# Fitting a nanobody to a loop and its neighbouring helices in fimbrin

A protein surface that mixes exposed backbone, charged groups and greasy side chains poses an awkward chemical problem. A binder has to displace water from all of them, while making up for the hydrogen bonds that the water supplied. The site here, on a calponin-homology domain of fimbrin from Dictyostelium discoideum, presented such a mixture across a loop and nearby helices.

Target sequence: LPVEEILLRWFNYHLAAAGSQRRVKNFSGDIKDSECYTILLKQIAPKDAGVETSALNISNLDQRAVKVLENADKLGCKKFLKPKDIVTGFQKLNLAFVANLFNTHP

Starting nanobody (VHH) sequence: EVQLVESGGGLVQPGRSLTLSCAASGFTVLYNKHGWYRQAPGKQRELVAAIKAFSTYYADSVKGRFTISRDNAKNSIYLQMNSLRPEDTALYYCARIAFSGHIDDDVWGQGTQVTVSS

The two are predicted to dock like this:
Amino acid sequence: LPVEEILLRWFNYHLAAAGSQRRVKNFSGDIKDSECYTILLKQIAPKDAGVETSALNISNLDQRAVKVLENADKLGCKKFLKPKDIVTGFQKLNLAFVANLFNTHP
Amino acid sequence: EVQLVESGGGLVQPGRSLTLSCAASGFTVLYNKHGWYRQAPGKQRELVAAIKAFSTYYADSVKGRFTISRDNAKNSIYLQMNSLRPEDTALYYCARIAFSGHIDDDVWGQGTQVTVSS
């Protein structure tokens, strides 16, 4: 399987386990609203990491993406991704970010 | 199994209040979009209120009188109906609204009757 397909299946496994009907088919358009990232980070985080779902309460997409990266930082996974990379759906960087999440929190 | 179960309907006098409840199982209400719909005899089913995360929508006919809310711990959706009028009489349905936009993909409860009459 291509790496992208492995990561999509892993991502969607966690979305389903969380009880969401959302699924991602790509790391571009489908992650732009930060909703799927918010669910994923909550799913993979230890209970005491302090990862929150509060981004879901925010209507501004830039502010949502900032919150996602704050949550990722609590998992030690915020390295190179900027909020605009999420909001614009920059596939290459989002793919790398998801790969990092997978490798550290399978 | 995905299920929605409504309760709280009944007969009430005009001007009174009623709270509808919708218990969800098989999925997480926080991560999904939900609505309360109503259908009066001889009329089409209409969306009354919707909630996604903390964003809400209300039909003009109920704005200011009805409040949709969610209890994540109980995995439940509520509709607080104040200042009830005879025209609010209908069968009220709780639904999980599919992100696909296709009504056939929505999940529905069986409905709870609200009758507003003297």

All structures and binding effects below were computed, and none was measured. Residues are numbered sequentially along each chain, without an antibody numbering scheme.

In the starting model, the binder's CDR1 loop reached from target Ala18 and Gly19 across to Leu56. CDR2 lay near target Glu35 and Asn57, and CDR3 ran alongside target Gln21 and Arg22. Each variant was built on the best design so far.

## Thr28Ile and Tyr31His

Relative to the start, Thr28Ile with Tyr31His was predicted to bind worse and was dropped. In CDR1, Thr28 had hydrogen-bonded to the backbone of target Ala18 and Gly19, while Tyr31 nestled among target Ala18, Ser20, Ile39, Thr53 and Leu56. Isoleucine lacks threonine's hydroxyl, and histidine offers a smaller, more polar ring. Either could have mattered, but the variant could not be placed reliably on the target.

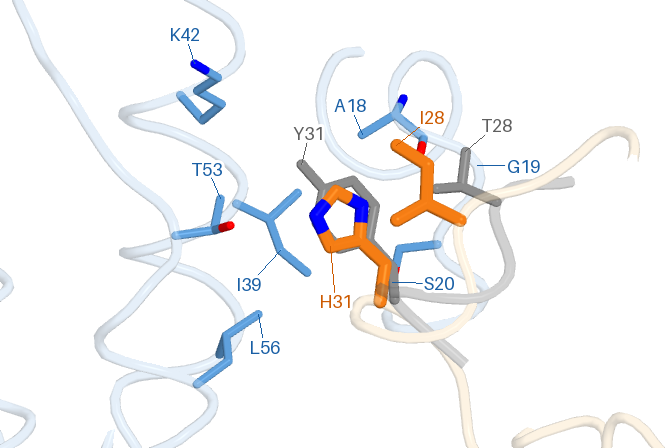
Tyr31His and Thr28Ile, with old side chains in gray, new ones in orange, and target residues including Ala18, Gly19 and Ile39 in blue. These views use one predicted model apiece and draw its polar contacts as dashes; a bond that most other predictions lack is treated as absent in the text.

## Asn32Tyr, Arg96Asn and Ala98His

Predictions suggested that Asn32Tyr, Arg96Asn and Ala98His together loosened binding, so the start stayed in place. Asn32 in CDR1 had hydrogen-bonded to the backbone of target Gly19 and Gln21, and to the Gln21 side chain. In CDR3, Arg96 had rested against that glutamine and Ala98 had grazed it. Bulky rings may have crowded this polar spot, though no dependable structure emerged to show it.

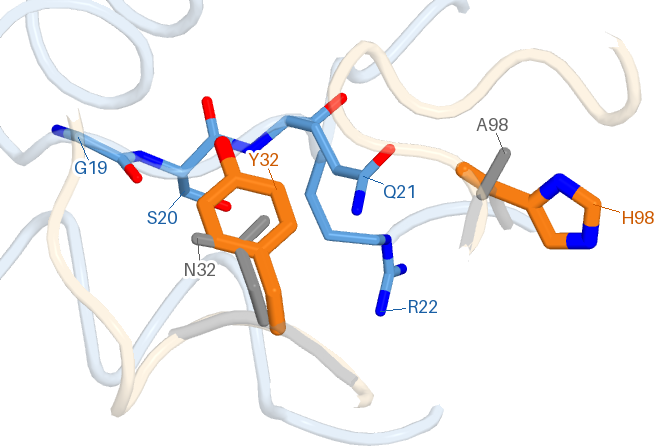
Asn32Tyr and Ala98His, overlaid on the earlier design's pose beside target Gly19 through Arg22.

## Thr28Tyr, Tyr31Leu and Phe99Gln

Modelled target engagement fell with Thr28Tyr, Tyr31Leu and Phe99Gln, and none was kept. The variant gave up the compact hydrogen-bonding group at binder position 28, the broad ring at 31, and a CDR3 phenylalanine that had lain against target Gln21 and Arg22. Its placement was uncertain, and the three effects could not be separated.

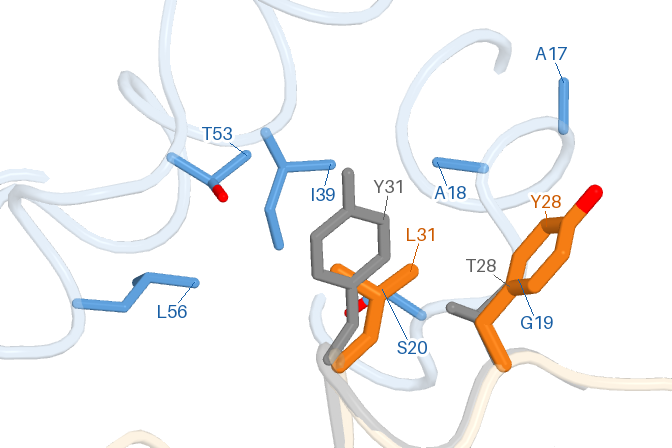
Tyr31Leu and Thr28Tyr, overlaid on the earlier design's pose near target Ala18, Gly19, Ile39 and Leu56.

## Phe54Gly

Versus the start, Phe54Gly bound better in the predictions and became the best design so far. The CDR2 phenylalanine had leaned on target Asn57. Glycine instead made a backbone-to-backbone hydrogen bond with target Leu56, although the salt bridge between binder Lys52 and target Glu35 was lost. Removing the ring plausibly let the binder's main chain settle against this helix.

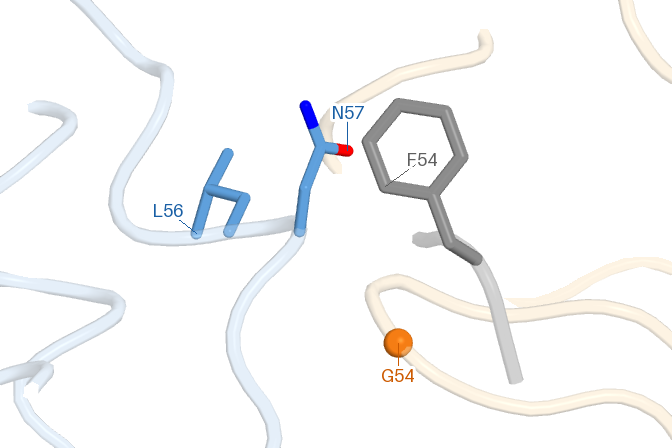
Phe54Gly beside target Leu56 and Asn57, with the old binder overlaid on the new pose.

## Thr28Val, Ala53Ile and Ala98Leu

The Thr28Val, Ala53Ile and Ala98Leu variant was expected to lose a great deal of affinity and was discarded. Valine mimics threonine's shape, but its side chain cannot hydrogen-bond to target Ala18. Binder Ala53 had sat against target Leu56, and Ala98 had brushed target Gln21, so larger side chains might have been hard to fit. Without a reliable pose, these remained guesses.

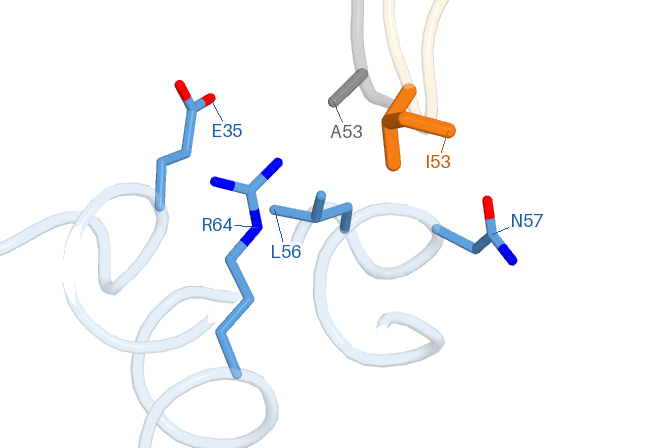
Ala53Ile among target Glu35, Leu56, Asn57 and Arg64.

## Thr28Arg and Asn32His

Thr28Arg and Asn32His made predicted binding far worse and were not carried forward. Both replaced short CDR1 side chains that had hydrogen-bonded to the target backbone between Ala18 and Gln21. The new geometry was unresolved, but such bonds depend on distance and angle, so simply remaining polar was probably not enough.

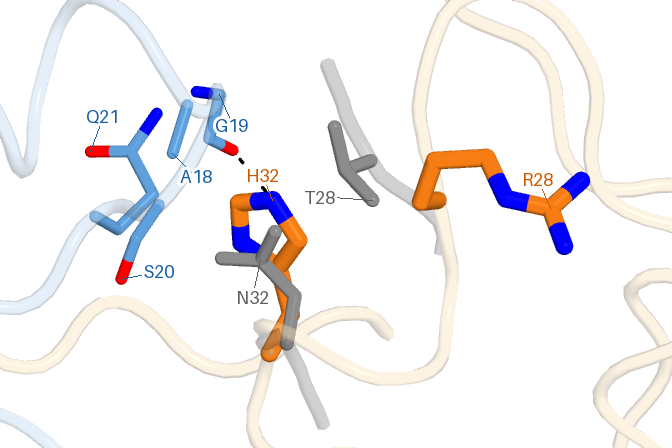
Asn32His and Thr28Arg alongside target Ala18 through Gln21.

## Asn32Tyr

Relative to the best design so far, Asn32Tyr alone was predicted to bind far worse and was rejected. This isolated a mutation previously tried in company. Asparagine's small amide can both donate and accept hydrogen bonds, which suited target Gly19 and Gln21. Tyrosine presumably could not reproduce that arrangement, and the model found no convincing way to seat the variant.

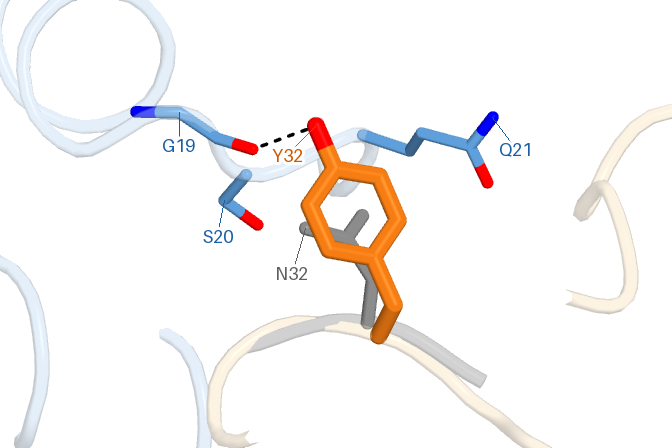
Asn32Tyr next to target Gly19, Ser20 and Gln21.

## His102Asn and Asp106Asn

Taken together, His102Asn and Asp106Asn were computed to tighten binding greatly, and they joined Phe54Gly in the best design so far. Neither CDR3 position touched the target consistently, before or after. Elsewhere, binder Lys52 regained its salt bridge with target Glu35, while binder Gly54 lost its backbone bond to target Leu56. Removing a negative charge or altering the loop's shape might have helped, but the contacts did not explain so large a gain.

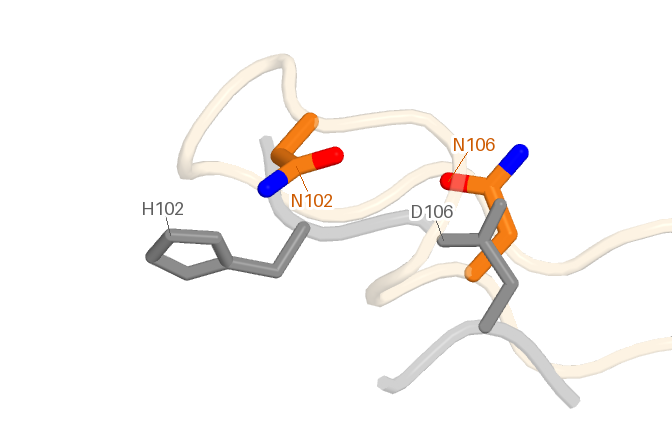
His102Asn and Asp106Asn, with no target residue close enough to be drawn.

## Ala53Leu and Gly54Leu

Predicted engagement dropped sharply with Ala53Leu and Gly54Leu, so both were left behind. Ala53 had been in contact with target Leu56, and the Gly54 backbone had by now formed a hydrogen bond with target Asn57. Adjacent leucines may have been too bulky for this close approach of CDR2, although the variant's position could not be established.

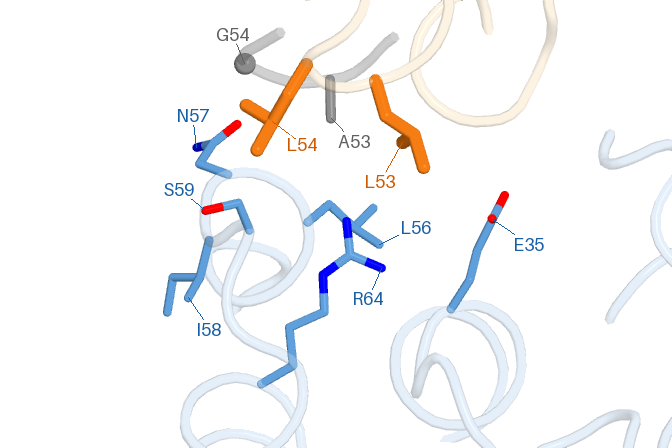
Gly54Leu and Ala53Leu near target Glu35, Leu56, Asn57 and Arg64.

## Tyr31Thr, Lys52Tyr and Ala98Tyr

Versus the best design so far, Tyr31Thr with Lys52Tyr and Ala98Tyr bound far worse in the calculations and was set aside. Threonine is too short to cover the target patch from Ala18 to Leu56 as Tyr31 had. Replacing Lys52 removed the charge paired with target Glu35, and position 98 gained a large ring where alanine had skimmed target Gln21. No trustworthy complex was available to distinguish these possible costs.

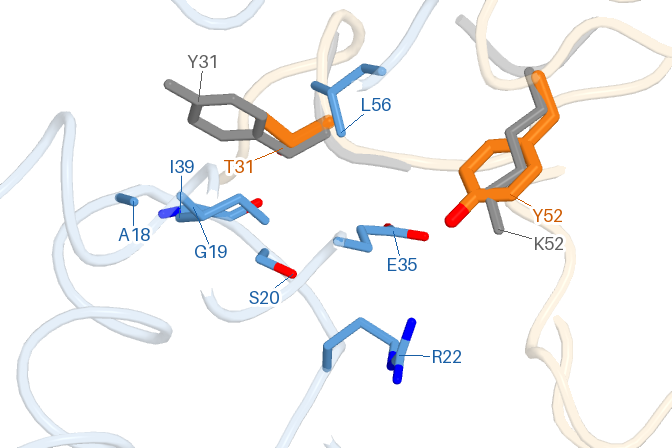
Tyr31Thr and Lys52Tyr, overlaid on the earlier design's pose near target Arg22, Glu35, Ile39 and Leu56.

## Ala53Gly

The Ala53Gly variant was expected to lose much of its affinity, so alanine stayed. Ala53 had packed against target Leu56, whereas glycine made only glancing contact with Leu56 and Asn57. In this sequence background, losing a methyl group may have cost useful hydrophobic contact, and consecutive glycines may have made CDR2 floppier.

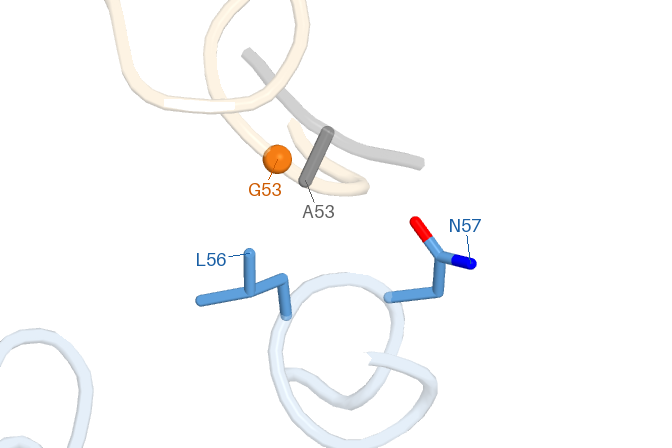
Ala53Gly beside target Leu56 and Asn57.

## Leu30Arg, Ile97Thr and Phe99Met

Leu30Arg, Ile97Thr and Phe99Met made modelled binding far worse and were dropped. In CDR1, Arg30 kept leucine's contact with target Leu56 and added packing and hydrogen bonds to target Thr53. In CDR3, Thr97 preserved a backbone bond to target Gln21. Met99 still lay against target Gln21 and Arg22 but lacked the backbone bond to Gln21 that Phe99 had acquired.

Binder Arg96 regained contact with target Gln21, while the salt bridge from Lys52 to target Glu35 disappeared. The losses may have outweighed the gains, a reminder that new hydrogen bonds need not improve a design.

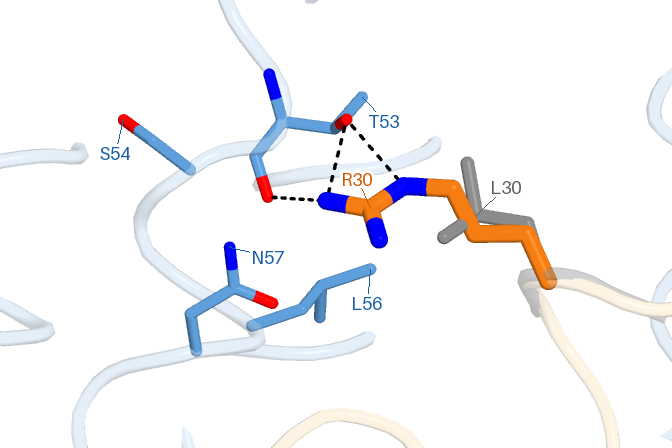
Leu30Arg near target Thr53, Ser54, Leu56 and Asn57.

## Leu30Glu, Ala53Gly and Phe99Leu

Relative to the best design so far, Leu30Glu with Ala53Gly and Phe99Leu was predicted to bind better, and all three were carried forward. Glu30 hydrogen-bonded to target Thr53 while retaining contact with Leu56. Leu99 covered target Gln21 and Arg22, though without Phe99's backbone bond, and binder Arg96 again rested on Gln21. This time the Lys52 salt bridge survived.

Gly53 still only grazed target Leu56 and Asn57. Since Ala53Gly alone had fared badly, one or both of its companions apparently compensated for it.

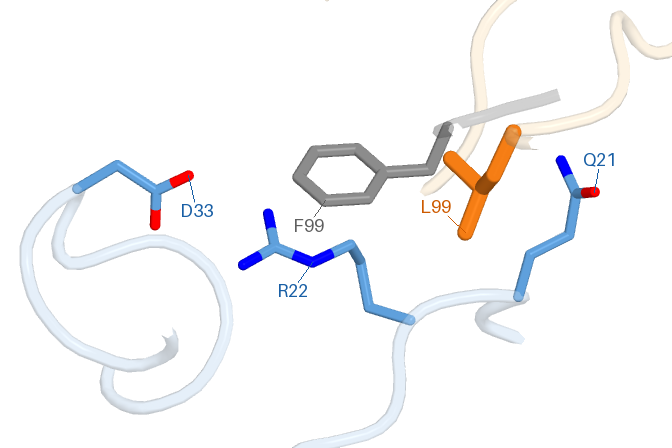
Phe99Leu beside target Gln21, Arg22 and Asp33.

## Glu30Met and Gly53Trp

Together, Glu30Met and Gly53Trp were computed to bind far less tightly and were not kept. Met30 lost the hydrogen bond to target Thr53 and the packing against Leu56. Trp53 pressed against target Glu35 and Leu56, and the Gly54 backbone bonded to target Asn57. Meanwhile, binder Phe27 lost contact with target Gly19, as did binder Tyr31 with target Thr53. The large indole may have gained its contacts at CDR1's expense, though the loss of glutamate could also have contributed.

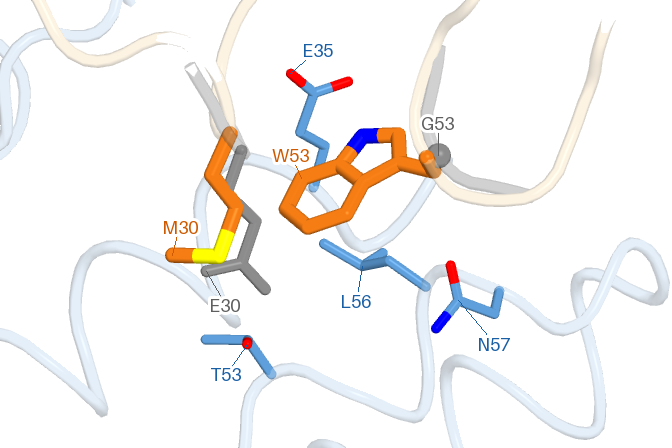
Gly53Trp and Glu30Met near target Glu35, Thr53, Leu56 and Asn57.

## Asn32Asp and Leu99Pro

Modelled engagement was greatly reduced by Asn32Asp and Leu99Pro, and the pair was rejected. Aspartate matches asparagine's size but lacks its hydrogen-bond donor, a likely handicap against the backbone of target Gly19 and Gln21. Proline would constrain CDR3 where leucine had met target Gln21 and Arg22. The predicted complex was too uncertain to confirm either explanation.

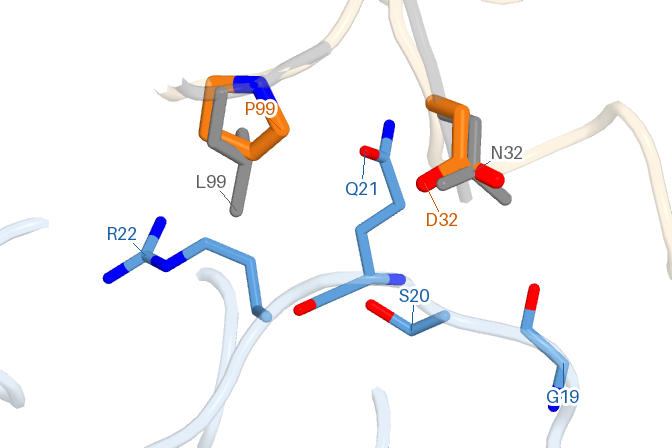
Asn32Asp and Leu99Pro, overlaid on the earlier design's pose beside target Gly19 through Arg22.

## Thr28Asn, Lys52Leu and Ala98Ser

Versus the best design so far, Thr28Asn with Lys52Leu and Ala98Ser bound worse in the predictions and was discarded. Asn28 retained the backbone bond and packing with target Gly19 but lost the bond to Ala18. Leu52 gave up the salt bridge to target Glu35 and found no lasting contact, while Ser98, like alanine, only brushed target Gln21. Binder Phe27 also slipped off target Gly19. A restored backbone bond between binder Gly54 and target Leu56 apparently did not offset these losses.

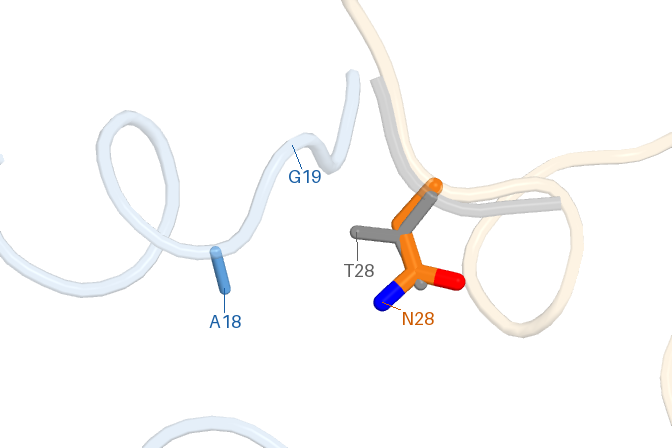
Thr28Asn beside target Ala18 and Gly19.

## What this target wants from a binder

The best design overall carried Leu30Glu, Ala53Gly, Phe54Gly, Phe99Leu, His102Asn and Asp106Asn. It was predicted to bind far better than the start, with a confidently modelled interface.

Final sequence: EVQLVESGGGLVQPGRSLTLSCAASGFTVEYNKHGWYRQAPGKQRELVAAIKGGSTYYADSVKGRFTISRDNAKNSIYLQMNSLRPEDTALYYCARIALSGNIDDNVWGQGTQVTVSS

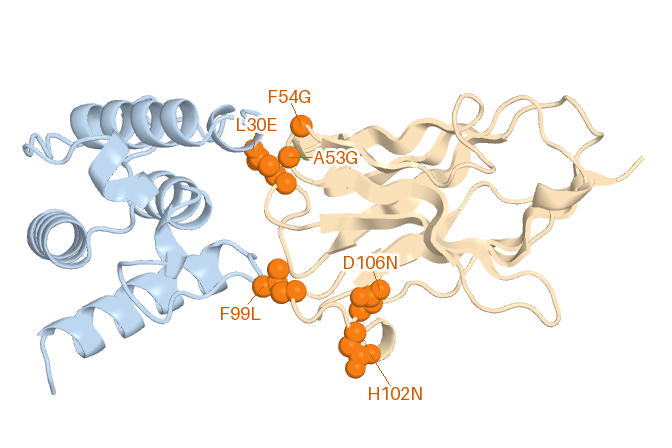
The whole final complex, with the target in pale blue, the binder in pale orange and side chains that differ from the start as orange spheres.

The predictions favored a CDR1 with short polar side chains, Thr28 and Asn32, bonding to the target backbone from Ala18 to Gln21, and an aromatic Tyr31 bridging toward target Ile39 and Leu56. Every variant that altered these positions fared worse, although only Asn32Tyr was tested alone. At binder position 30, the preferred combination used glutamate to reach target Thr53 while still touching Leu56.

In CDR2, they favored a positive Lys52 opposite target Glu35 and small residues at 53 and 54, with glycine at 53 succeeding only alongside other mutations. In CDR3, they favored a backbone bond from position 97 to target Gln21, a hydrophobic side chain at 99 over target Gln21 and Arg22, and the asparagine pair at 102 and 106, whose benefit remained unexplained.

The changes to avoid, by these predictions, were added bulk at binder positions 53, 54 or 98, loss of the ring at 31, and replacement of the short side chains that hydrogen-bonded to the target's backbone.